The target was a DUF1508 domain-containing protein from Sphingomonadales.

Target sequence, possibly a single domain: MASNGPVKPFLIQKDDNGNFRLTVRTTRYNSIGYPIVSSKLQDEVFETQSAAKSFARKNFNAEAGEYATK

Starting nanobody, numbered sequentially along the chain: EVQLLESGGGLVQAGDSLRLSCAASGRTSRIAAVGWFRQAPGKEREFVAAIELLFGSTYYADSVKGRFTISRDNAKNTVYLQMNSLKPEDTAIYYCAAILLNEPFNLGIPGDYAYWGQGTQVTVSS

Co-folded model of the target and the binder:
Amino acid sequence: MASNGPVKPFLIQKDDNGNFRLTVRTTRYNSIGYPIVSSKLQDEVFETQSAAKSFARKNFNAEAGEYATK
Amino acid sequence: EVQLLESGGGLVQAGDSLRLSCAASGRTSRIAAVGWFRQAPGKEREFVAAIELLFGSTYYADSVKGRFTISRDNAKNTVYLQMNSLKPEDTAIYYCAAILLNEPFNLGIPGDYAYWGQGTQVTVSS
């Protein structure tokens, strides 16, 4: 059985133009334990990964260890 | 850290409507969802309704579907529970509670909620 483990809440990925984008994700479990992941790409575009992390800290109180690249 | 404050409870008659408010203060940007639970004397705390704040999705216990509506005003950091067609069995202390963004959660499980209000009494007389 594949893991139903959680995704990290702050996904930072580089787009085709070389810029970084931030996606915020949540995982909830339904009554039978099936994980449901919701995600929302933020409108902002960042020149660096560090800028995306700063935005996440300011606007979502992101903590160390809560970031992912995939 | 988050503080939650319920208001709007009171004594009403069966068939009346009442709106509860859950005002959040503190570090509210990490709140992923807000839920309402209720507890009647001698009973366990039961799920009533929840809203996922980032996505707007709403969820209801079967006993309140069609009568209760959960909503939010993000500018005021406040979640509302509109309770219509109230019945004596709706009598309970109503608690709001918040789930934080950093862990997976089940909306119906009280233990998944990190912060709780102190509760507001709703009493529905026949």

Every structure here came from a model, and every effect on binding was predicted by scoring those structures rather than measured.

## Mutant 1: S29N, R30N, E52L

Combining S29N and R30N in the binder's CDR1 with E52L in CDR2 gave a mutant that scored below its parent, the starting design. The replacements removed two charges, but neither design docked reliably, so contacts could not explain the loss.

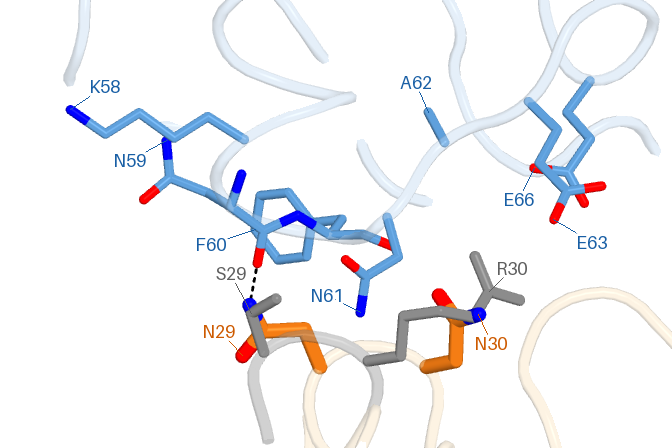
R30N and S29N near target Asn61, Glu63 and Glu66, with old side chains gray, new ones orange and target residues blue. In every panel, a dashed line is a polar contact in that particular model; the description keeps to bonds found in a majority of the models.

## Mutant 2: S29E, Y59M, F105R

With one replacement in each loop, S29E, Y59M and F105R, predicted binding was weaker. Two aromatic rings were lost and two charges added. The binding position remained uncertain, and no single change could be blamed.

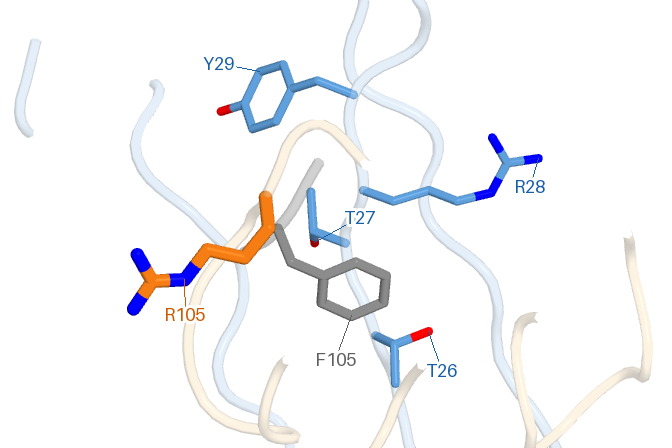
F105R beside target Thr26 through Tyr29.

## Mutant 3: Y59I

Y59I, alone in CDR2, was expected to hurt. A branched hydrocarbon took the place of tyrosine's ring and hydroxyl, though there was no dependable interface to show what either had touched.

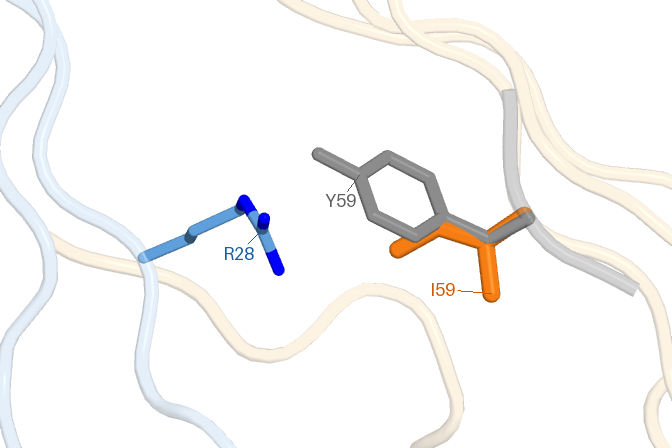
Y59I with target Arg28.

## Mutant 4: Y59D

At the same position, Y59D was inferior by the score. Docking was still unresolved, but with both a greasy and an acidic substitute falling short, tyrosine itself seemed to offer something useful.

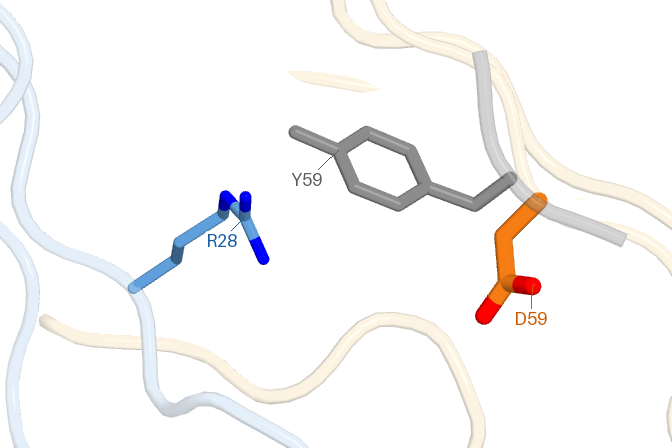
Y59D next to target Arg28.

## Mutant 5: L54F

The CDR2 mutant L54F was predicted to bind more weakly. The side chain stayed hydrophobic while becoming larger and flatter, so shape may have mattered, although no trustworthy contacts backed that inference.

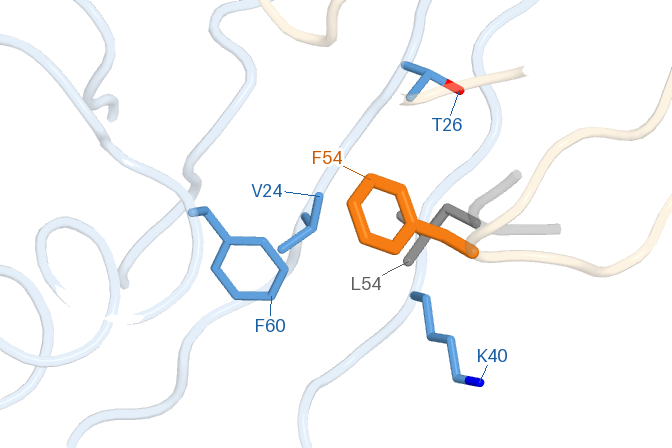
L54F among target Val24, Thr26, Lys40 and Phe60.

## Mutant 6: F55M, L101E, N106K

F55M in CDR2, joined by L101E and N106K in CDR3, scored below the parent. CDR3 gained two charged residues, one at the expense of a leucine. Without a settled placement, the cause stayed open.

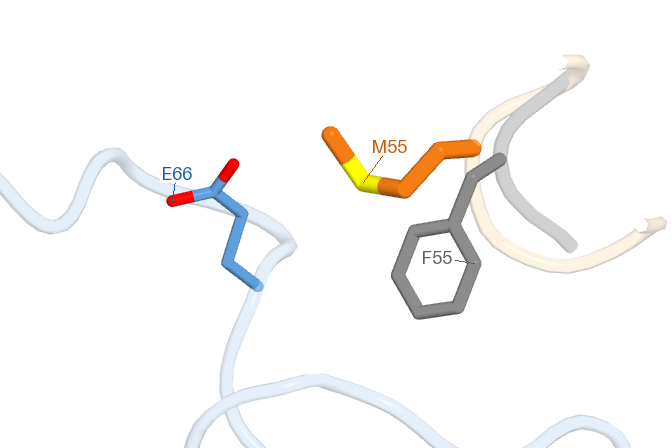
F55M near target Glu66, with the parent laid onto the mutant's pose.

## Mutant 7: R27P, S29V, L54F

Pairing R27P and S29V in CDR1 with L54F weakened predicted binding. L54F had already been unfavorable alone and may have contributed, but the uncertain complex revealed nothing about the other two replacements.

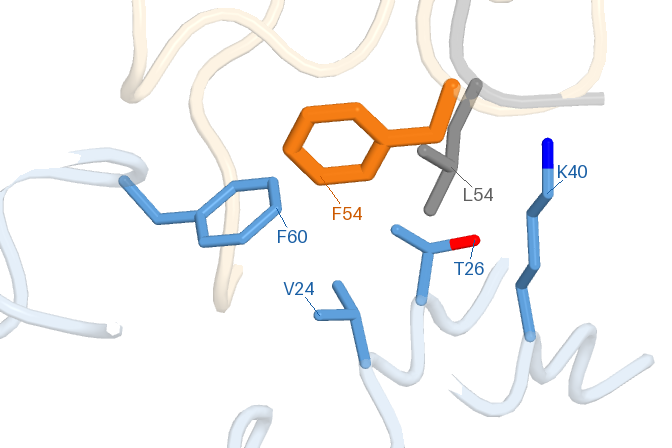
L54F in the triple mutant, with target Val24, Thr26, Lys40 and Phe60.

## Mutant 8: F55Y

F55Y, which added a hydroxyl to a CDR2 ring, was inferior to the parent by the score. Burying a hydroxyl without a partner can be costly, but the model was too unsure to show whether that happened.

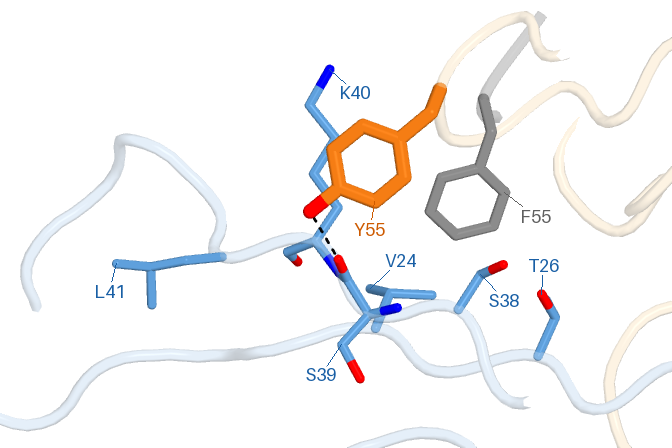
F55Y near target Val24, Thr26, Ser38 and Lys40.

## Mutant 9: F55L

With F55L, the binder was predicted to bind more tightly, and this mutant became the parent. For the first time it docked convincingly, with its Leu55 resting against target Ser38 and Lys40.

Phe55 had offered no reliable contacts for comparison. Still, leucine outscored phenylalanine, which outscored tyrosine, suggesting that a compact aliphatic side chain suited this target strand better than a ring. Lysine's long hydrocarbon stem can provide a surface for such packing.

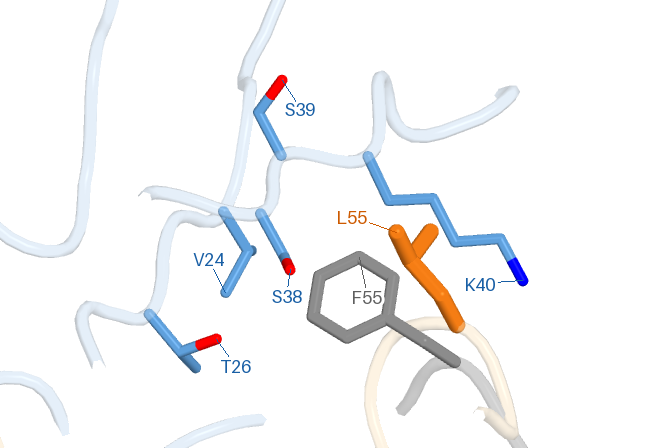
F55L alongside target Ser38, Ser39 and Lys40.

## Mutant 10: R30M, L54E, F105D

Together, R30M, L54E and F105D scored far below the new parent, and the defined binding mode disappeared.

In the parent's CDR1, Arg30 had formed a salt bridge with target Glu66 and a hydrogen bond to the backbone of Asn61. In CDR2, Leu54 had nestled against target Val24, Arg25 and Ser38 through Lys40. In CDR3, Phe105 had lain along target Thr26 through Arg28, pairing backbone to backbone with Thr27 and Tyr29. Losing the salt bridge while charging two packing residues probably undermined the interface, though their shares could not be separated.

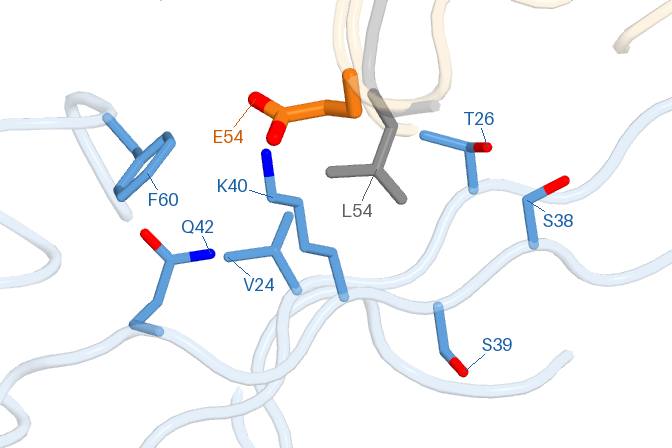
L54E laid onto the parent's pose, near target Val24, Ser38 and Lys40.

## Mutant 11: S29G, L101I, I109K

S29G in CDR1, with L101I and I109K in CDR3, made predicted binding much stronger, and all three were carried forward.

Binder Ser29 had touched target Phe60 and hydrogen-bonded to Asn61, whereas Gly29 bonded to Asn61 through its backbone. Nearby, binder Arg27 gained packing against Asn61 and a hydrogen bond to its backbone, and binder Arg30 reached target Glu63. Ile101, like the leucine before it, met target Pro9, Phe10 and Thr26. Neither residue at binder position 109 made a lasting contact.

Glycine's flexibility may have let CDR1 settle closer to the target, but this mutant could not assign credit to any one replacement.

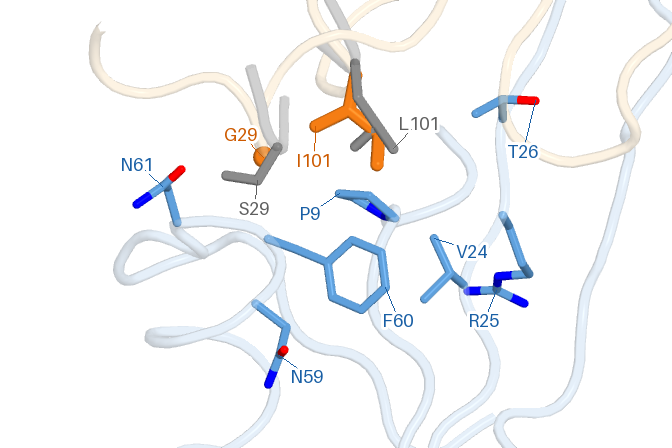
L101I and S29G with target Pro9, Thr26, Phe60 and Asn61.

## Mutant 12: R30M, Y59A, P104N

The combination of R30M, Y59A and P104N was expected to hurt badly, and the mutant could no longer be placed with confidence.

Binder Arg30 had formed salt bridges with target Glu63 and Glu66, which neutral methionine could not do. Binder Tyr59 had leaned on and hydrogen-bonded to target Arg28, a double role that might also explain the earlier results for isoleucine and aspartate. In CDR3, Pro104 had sat against target Thr27 and Tyr29. Any of these losses could have mattered.

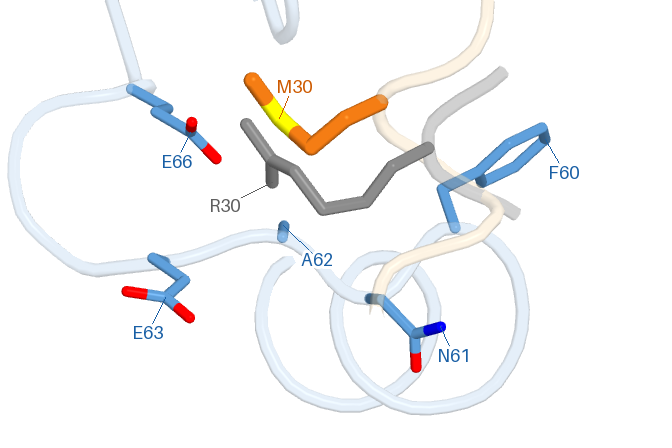
R30M near target Asn61, Glu63 and Glu66.

## Mutant 13: N106S

N106S in CDR3 left predicted binding about the same, so the parent stayed. Asparagine and serine both merely grazed target Tyr29, consistent with a peripheral position that accepted either small polar residue.

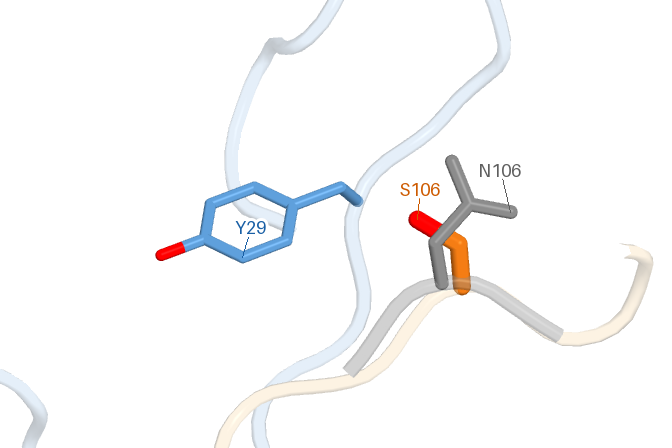
N106S beside target Tyr29.

## Mutant 14: E103R

The CDR3 charge reversal E103R scored above the parent and was kept. Both glutamate and arginine only brushed target Thr27, so direct contact did not explain the gain. Elsewhere, binder Glu52 acquired a salt bridge with target Arg28, and binder Leu55 regained packing against target Lys40. The effect may therefore have been indirect, through a small change in how the binder sat.

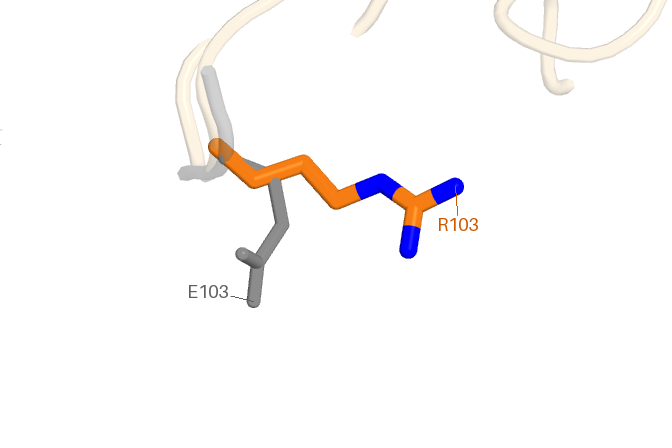
E103R, with no target residue close enough to be drawn.

## Mutant 15: R30A, I101S, F105L

A mutant carrying R30A, I101S and F105L was predicted to bind far more weakly, and its placement became unreliable. Alanine lacked the charge that Arg30 had offered target Glu63 and Glu66. Serine gave up the hydrophobic bulk that had met target Pro9, Phe10 and Thr26. Leucine could in principle keep Phe105's backbone bonds, but had no ring to lay along the strand. The individual costs remained unknown.

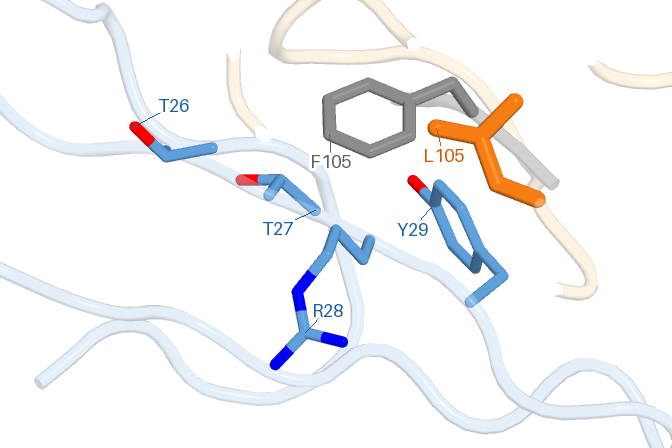
F105L with target Thr26, Thr27, Arg28 and Tyr29.

## Mutant 16: I101L

The reversion I101L scored about level with the parent, which kept Ile101. Leucine still met target Pro9 and Phe10, and lost the Thr26 contact at no clear cost. This suggested that the large gain in mutant 11 owed more to S29G, I109K or both, although the background now included Arg103.

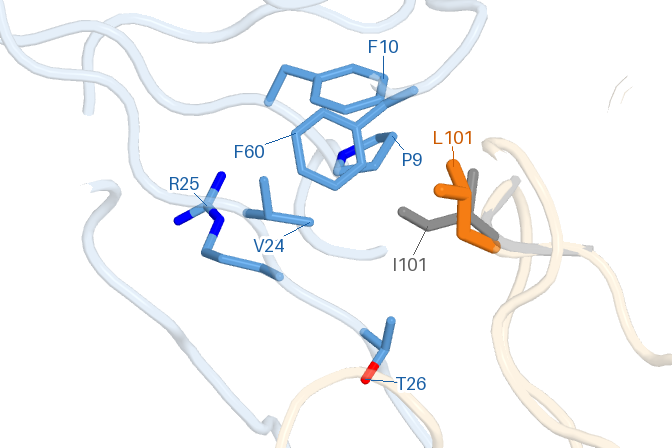
I101L near target Pro9, Phe10 and Thr26.

## The final design and what the predictions favored

The best design was mutant 14, which carried S29G, F55L, L101I, E103R and I109K. It scored far above the start and had a confidently modelled interface.

Final sequence: EVQLLESGGGLVQAGDSLRLSCAASGRTGRIAAVGWFRQAPGKEREFVAAIELLLGSTYYADSVKGRFTISRDNAKNTVYLQMNSLKPEDTAIYYCAAILINRPFNLGKPGDYAYWGQGTQVTVSS

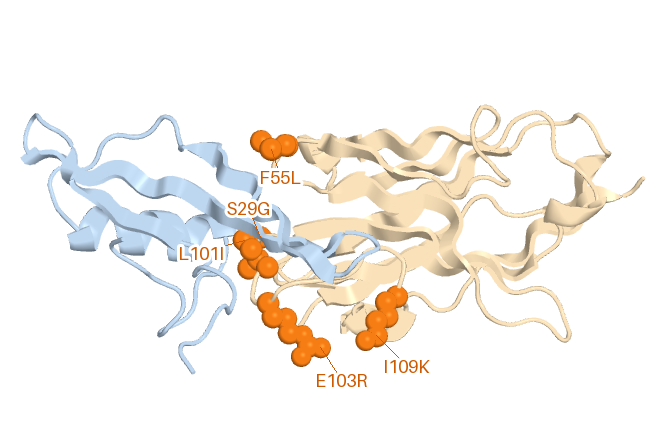
The final complex, with the target pale blue, the binder pale orange and side chains that differ from the start as orange spheres.

The predictions favored a binder that used all three loops. In CDR1, that meant arginines at 27 and 30 facing the target loop bearing Asn61, Glu63 and Glu66, with glycine at 29. In CDR2, it meant leucines at 54 and 55 against the strand surface around target Lys40, with Glu52 and Tyr59 holding target Arg28. In CDR3, it meant isoleucine or leucine at 101 on target Pro9 and Phe10, and Pro104 and Phe105 along the strand around target Thr27 and Tyr29. At the margin, arginine was preferred to glutamate at binder position 103, while 106 tolerated serine.

The predictions argued against aromatic rings at binder positions 54 and 55, and against replacing Tyr59. The largest losses came from removing Arg30 together with packing residues, so they favored keeping that charge and those hydrophobic contacts intact as a set.